A methionine sits among arginines on a helix of the target, a putative thioesterase domain-containing protein from Pseudomonadota. Structures and binding effects here are all predictions, not measurements, and may be mistaken.

Target: MTPLDLEAYLHAHIPLSAAMQVQVEEMTEEHVRLSAPLAPNINHRETVFGGSASALSILTAWSLLHVRLSSAGVSAHLVIQSNRMEYLKPVACAFSARSTLADIGQWPGFLRMFHRRGKARIVVAAELLDDGVLAGRFEGEFVALANVES

Starting minibinder: DNEEIFREDLYALIDDLYKDAELDEEEAKKEIVSIANEYVDDGEDAEELLAGKMSEILSELKDMKESKDKSRINYVVNMVVEAVK

Predicted starting complex, target first:
């Protein structure tokens, strides 16, 4: 899977990501960084709409799990169960969000539970970035579910 | 090591069962036994080792869900671990 494959997948299956003009900037098993321009994500104060910032953070966290599960040959339905977003400073330009597992040591147990129960939970962290400068912090708990119809 | 992995997997299971809307006690028993059987020595049967404590373990899990007290997850994990040692 290439960055362009992931970008096309996001736009096709999550139409909001196309409306936000999300692009894949970095894609590895350790990190995914997604970016978006200001214009479709602008608020009434001409900065990045907080909802777009949190949506991009969710998308980059989701994408990291998608990349890792694909690399492991695991087919799963991913949903977010809970998250929190801290907005540290406003952003008035194109912005990005970069994800990582909150604790990489939890990945083996996550896979064991998924294979055992068809369901597993894992926490993904992300940083909202303004030209590489930290502008927000995200943490989300995701649930991987076995595909019942696949 | 093996005990650490055992505790980790038990914690994940109990946390899932705590978060689930309903508790299916027979399914919970099967899942606890399944994890424990991966831990115990060859020739040991986790269901037999847990038999004397399983009712108490399930009761504690049920009480934990009803009271919404997730701080007790590790207590339930320890009950399982100690029963199979």
């Amino acid at each position: 899977m290439t960055p362009l494959d992931l970008e096309a997948y996001l736009h096709a299956h999550i139409p909001l990501s196309a409306a936000m003009q999300v692009q894949v900037e970095e894609m590895t098993e350790e990190h995914v960084r997604l970016s978006a321009p200001l214009a479709p994500n602008i608020n009434h104060r001409e900065t990045v709409f907080g909802g777009s910032a949190s949506a991009l953070s969710i998308l980059t966290a989701w994408s990291l799990l998608h990349v890792r599960l694909s690399s492991a040959g695991v087919s799963a339905h991913l949903v977010i169960q809970s998250n929190r977003m801290e907005y540290l400073k406003p952003v008035a330009c194109a912005f990005s969000a970069r994800s990582t597992l909150a604790d990489i040591g939890q990945w083996p147990g996550f896979l064991r539970m998924f294979h055992r129960r068809g369901k597993a939970r894992i926490v993904v962290a992300a940083e909202l970035l303004d030209d590489g400068v930290l502008a927000g912090r995200f943490e989300g708990e995701f649930v991987a579910l076995a595909n019942v119809e696949s | 090591d093996n005990e650490e992995i055992f505790r980790e997997d038990l914690y994940a299971l109990i946390d899932d069962l705590y978060k689930d809307a309903e508790l299916d006690e027979e399914e919970a028993k099967k899942e606890i036994v399944s994890i424990a059987n991966e831990y115990v020595d060859d020739g040991e049967d986790a269901e037999e080792l847990l038999a004397g404590k399983m009712s108490e373990i399930l009761s504690e899990l049920k009480d934990m869900k009803e009271s919404k007290d997730k701080s007790r997850i590790n207590y339930v994990v320890n009950m399982v671990v100690e029963a199979v040692k």

That methionine is M113, and the site also includes target R112, R116 and R117 on the helix, and Q81, K119, R121 and E141 on strands. Every substitution is in the binder, and its contacts are target residues. Each mutant is made from and compared with the baseline, the best design so far.

Q: D16, on the first helix, forms salt bridges with R117 and R121, and loop residue D20 with R117 and K119. What do D16N and D20H do?

A: They cause a large predicted loss. No reliable binding pose emerges, plausibly because negative charge is removed opposite a basic patch.

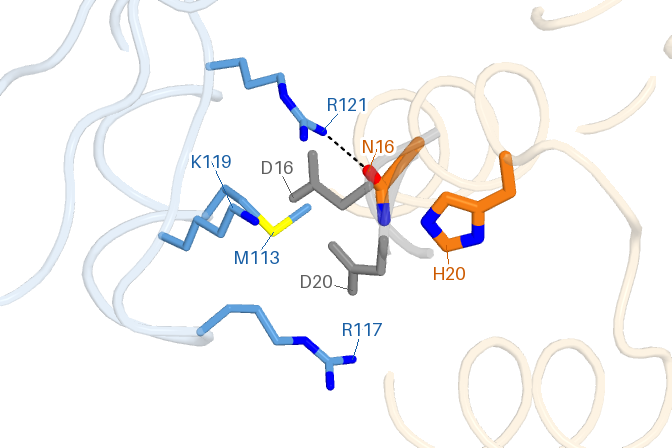
D16N and D20H, with old side chains gray, new ones orange, and target M113, R117, K119 and R121 blue. Throughout, dashed lines are the polar contacts of just the one model drawn; a bond that most other predictions lack is treated as absent in the text.

Q: What if D16H replaces that partner of R117 and R121, while E38D shortens a second-helix acid paired with R116?

A: The calculation strongly disfavors this and cannot place the binder with confidence. Lost charge at 16 is a likely cause, though neither substitution is isolated.

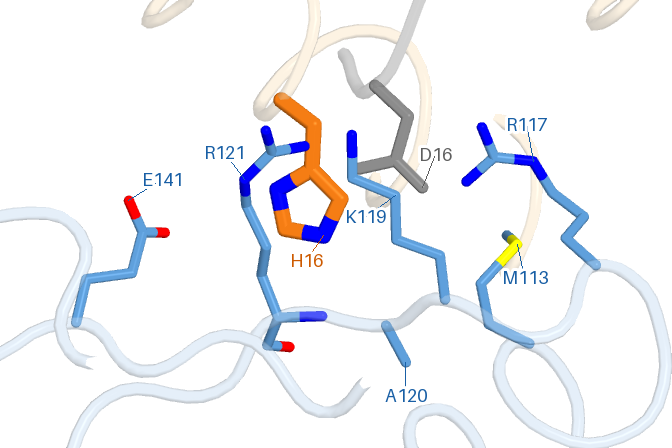
D16H beside target R117, K119 and R121.

Q: On the first helix, D9 pairs with R112 and R116, and A12 rests on M113. How do D9Q and A12N fare?

A: Predicted affinity decreases sharply, leaving the pose uncertain. Neutralizing the acid and putting an amide against methionine may both contribute.

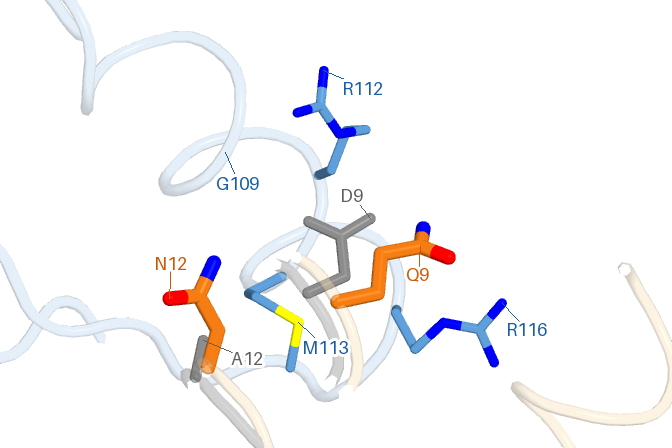
D9Q and A12N near target R112, M113 and R116.

Q: First-helix I5 only grazes R112, and L17 grazes R117. What follows from I5Q and L17G?

A: A predicted loss follows. Q5 lies against R112, but G17 has no lasting contact and binder A12 loses its packing on M113. Glycine may loosen the helix.

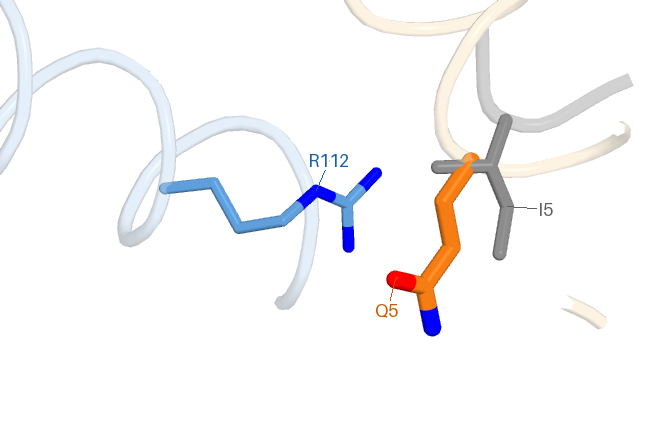
I5Q next to target R112.

Q: What happens when D16Y and D20V replace the acids that engage R117, K119 and R121?

A: The predicted loss is large. No convincing complex forms, suggesting that these uncharged side chains cannot stand in for the salt bridges.

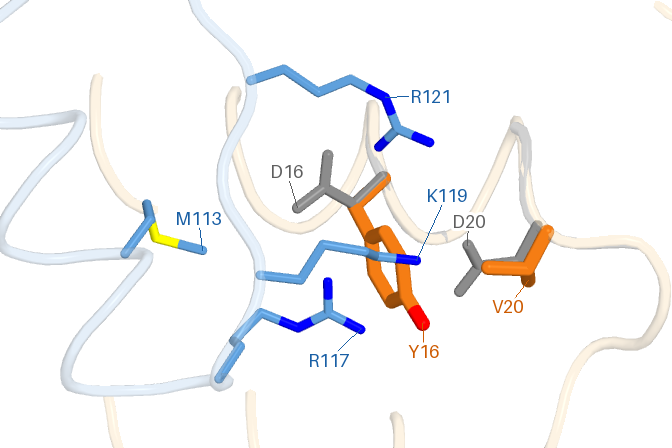
D16Y and D20V laid onto the earlier pose, with target R117, K119 and R121.

Q: I5 brushes R112, while D9 bridges R112 and R116. What about I5F with D9N?

A: The pair is heavily disfavored by the calculation, and its placement is unclear. Asparagine keeps aspartate's size without its charge, a plausible cause, although F5 could share the blame.

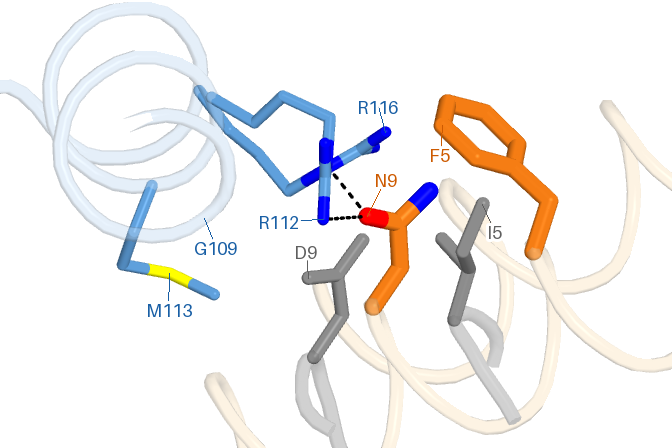
D9N and I5F with target R112, M113 and R116.

Q: First-helix D15 sits near the likewise negative E141, and second-helix E31 packs and pairs with R117. What do D15Y and E31D bring?

A: They bring a predicted gain, and both enter the baseline. Y15 lies against R121 and E141 and hydrogen-bonds to E141. D31 keeps the R117 bridge, and binder D20 adds one to R121. Relief of charge repulsion probably helps, but the substitutions' effects cannot be separated.

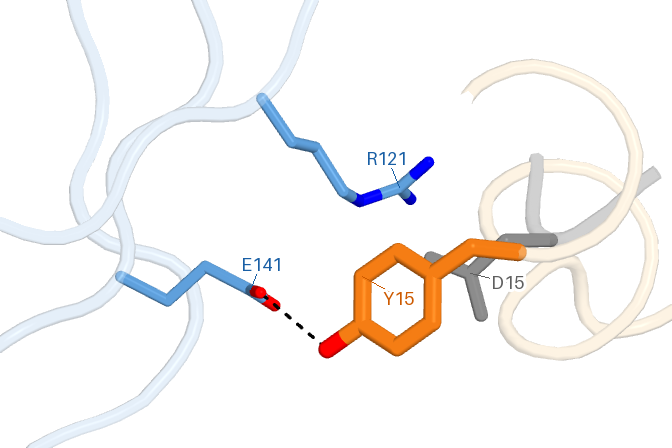
D15Y beside target R121 and E141.

Q: First-helix L13 leans on R117, which L17 just reaches. How do L13N and L17F compare?

A: Predicted affinity decreases. N13 only skims M113 and R117, F17 finds no stable partner, and binder D20 loses its R121 bridge. Reduced nonpolar packing at 13 may be responsible.

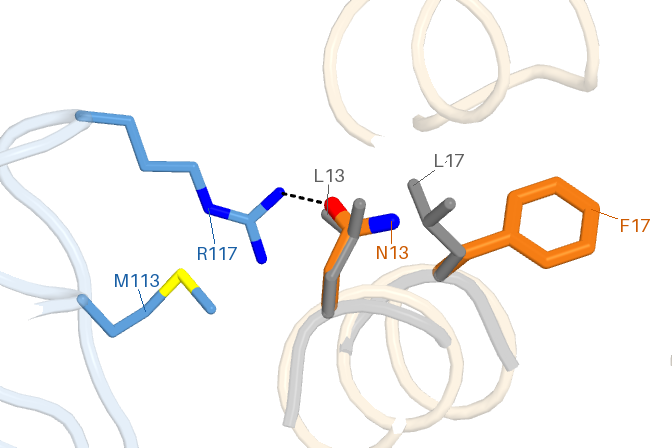
L13N and L17F near target M113 and R117.

Q: V84, on the fifth helix, makes no sustained contact. What does V84A do?

A: Predicted affinity is essentially unchanged, so V84 stays. Binder A12 regains packing on M113, but A84 remains off the interface, which probably explains the indifference.

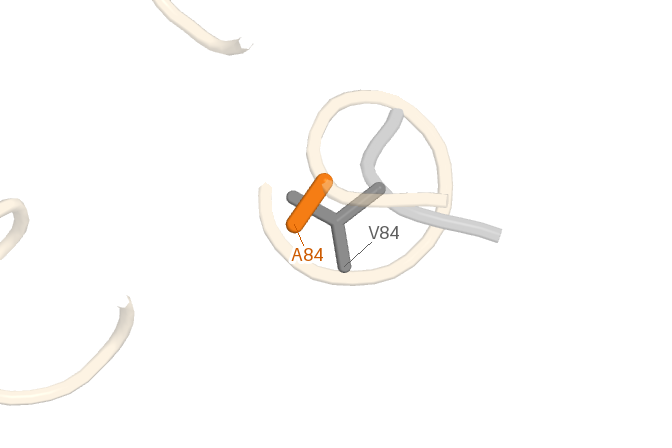
V84A, with no target residue near enough to draw.

Q: D9 pairs with R112 and R116, and Y15 contacts R121 and E141. What comes of D9N with Y15K?

A: A large predicted loss results, with no dependable pose. Removing an acid and adding a lysine probably suits this basic surface poorly, and the tyrosine ring is gone too.

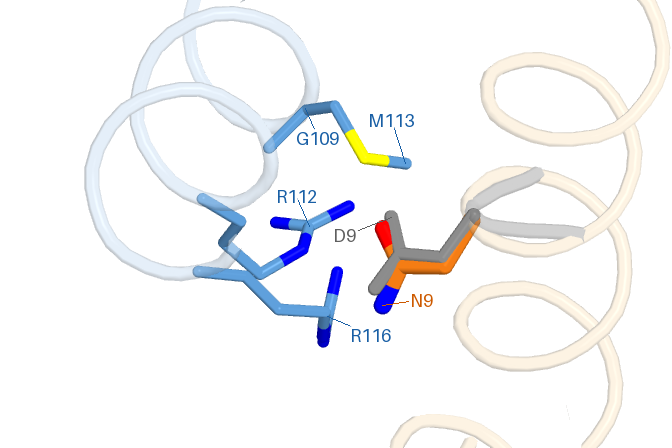
D9N laid onto the earlier pose, with target R112, M113 and R116.

Q: A12 now touches M113 only lightly, and E38 bridges to R116. How do A12I and E38Y perform?

A: They are disfavored by the calculation. I12 presses on G109 and M113, and Y38 on R116, but the added packing may not repay the missing salt bridge.

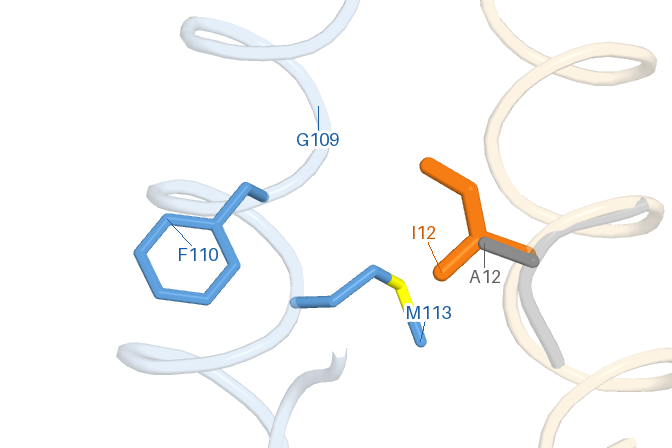
A12I beside target G109, F110 and M113.

Q: What does D16W alone do, in place of the acid linking R117 and R121?

A: It gives a predicted loss. Tryptophan spreads over R117, K119, A120, R121 and V143, while binder D20 loses its K119 bridge. Broad contact seems a poor exchange for aspartate's compact charge pairing.

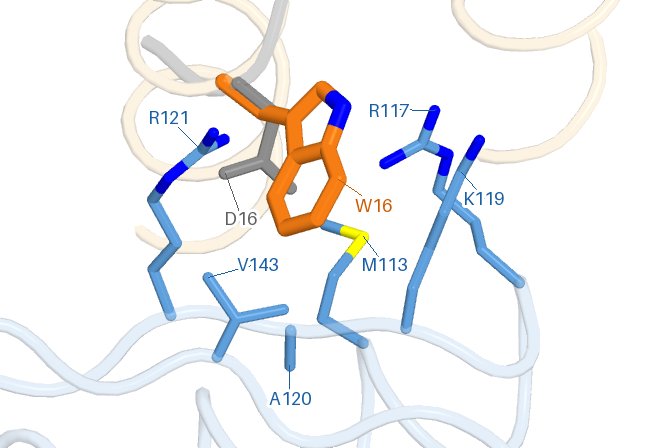
D16W among target R117, K119, A120, R121 and V143.

Q: L17 makes only glancing contact with R117. What is the effect of L17Y?

A: Predicted affinity increases, and Y17 joins the baseline. It still only grazes R117, so its own contacts do not explain the result. The benefit may be indirect, since binder A12 and L13 now settle onto M113, and binder K19 onto R121.

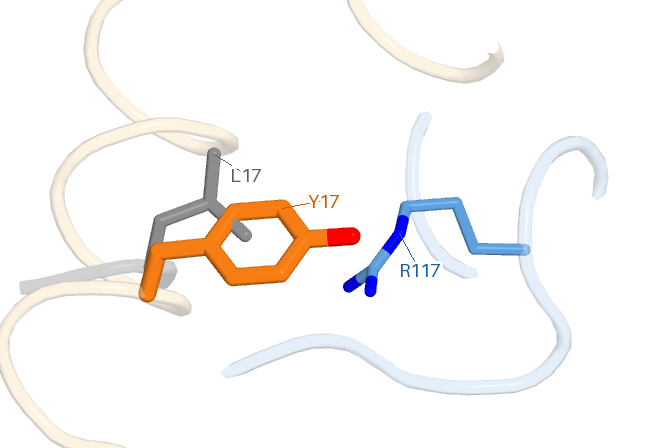
L17Y next to target R117.

Q: A12 rests on M113, and L13 on M113 and R117. What happens with A12S and L13W?

A: Predicted affinity decreases steeply. S12 scarcely reaches M113, while W13 keeps leucine's partners. Weaker packing or awkward bulk could contribute, though the contacts hardly explain so large a drop.

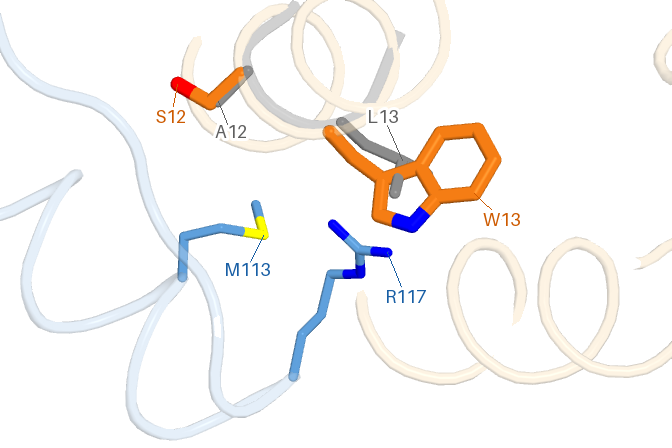
L13W and A12S with target M113 and R117.

Q: First-helix K19 lies on R121 and pairs with E141, and E38 pairs with R116. How do K19R and E38D fare?

A: The calculation favors them, and both are carried forward. R19 keeps lysine's contacts and adds Q81, despite the nearby positive charge of R121. D38 retains the R116 bridge, though binder D9 loses its own. Binder S34 gains hydrogen bonding to R116, and binder Y17 to R117. The fit may be closer, but neither substitution can take sole credit.

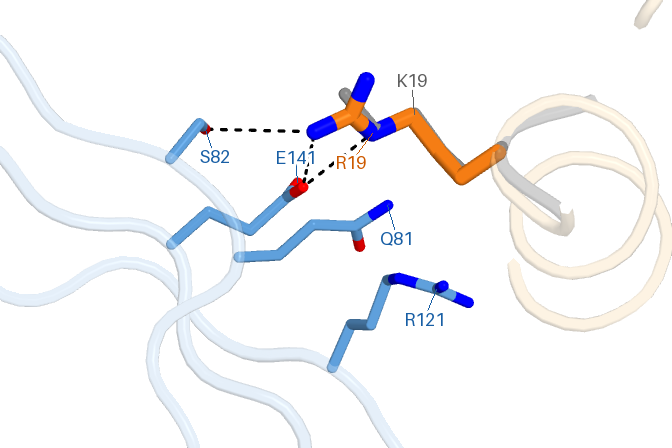
K19R near target Q81, S82, R121 and E141.

Q: Fifth-helix R72 has no regular partner on the target. What about R72L?

A: The prediction is about level, and R72 is kept. Binder Y17 loses its hydrogen bond to R117, but L72 also stays clear of the target, so this position probably matters little.

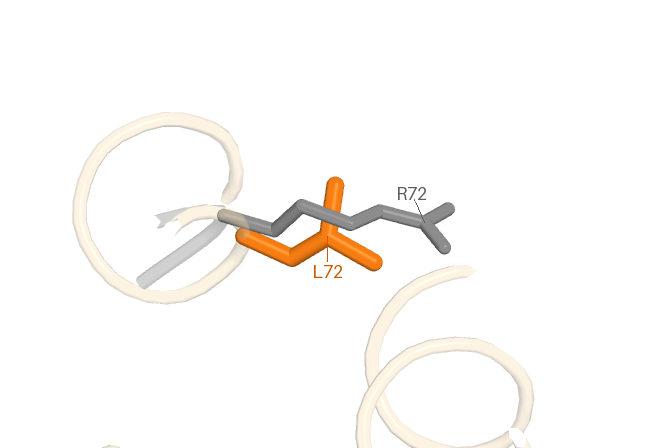
R72L, with no target residue within drawing range.

Q: D16 still bridges R117 and R121. What does lengthening it with D16E do?

A: It produces a large predicted loss. E16 keeps the bridges, packs against M113, A120 and R121, and hydrogen-bonds to the R121 backbone. However, binder A12 and I35 lose their packing on M113, and binder Y17 its bond to R117. The extra methylene may shift the binder out of register.

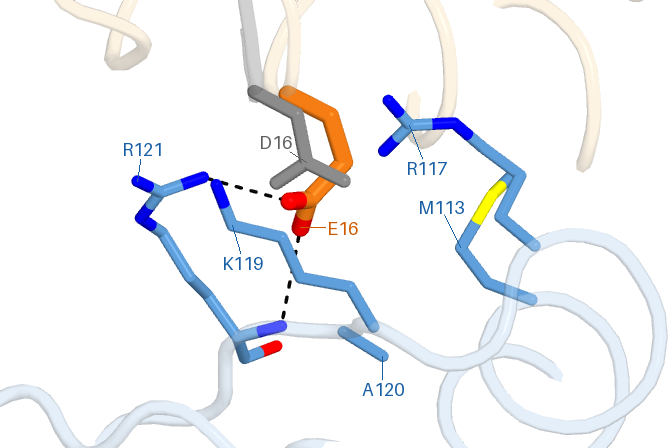
D16E among target M113, R117, A120 and R121.

The best design overall carries D15Y, L17Y, K19R, E31D and E38D. It has a confidently modelled interface and a large predicted gain over the start.

Final minibinder: DNEEIFREDLYALIYDYYRDAELDEEEAKKDIVSIANDYVDDGEDAEELLAGKMSEILSELKDMKESKDKSRINYVVNMVVEAVK

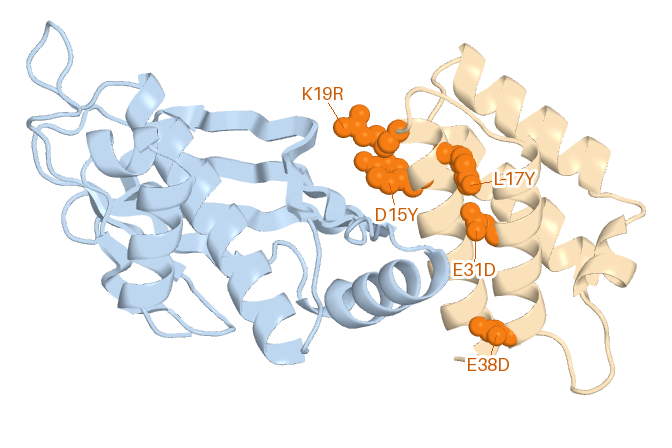
The final complex, with the target pale blue, the binder pale orange, and side chains changed from the start as orange spheres.

For this target, the predictions favor an acidic binder face around a modest nonpolar patch. Binder E8 and D9 meet R112, D38 meets R116, E27 and D31 meet R117, and D20 meets K119 and R121. Aspartate at 16, pairing with R117 and R121, is the clearest preference, apparently for length as well as charge. Binder A12, L13 and I35 cover M113. Tyrosine is favored at 17, while Y15 and R19, facing E141, are each favored alongside a shortened acid. The predictions argue against replacing D16, even with glutamate. Judging from paired substitutions, they also discourage neutralizing positions 9, 20 or 38, or putting polar or bulkier side chains at 12 and 13.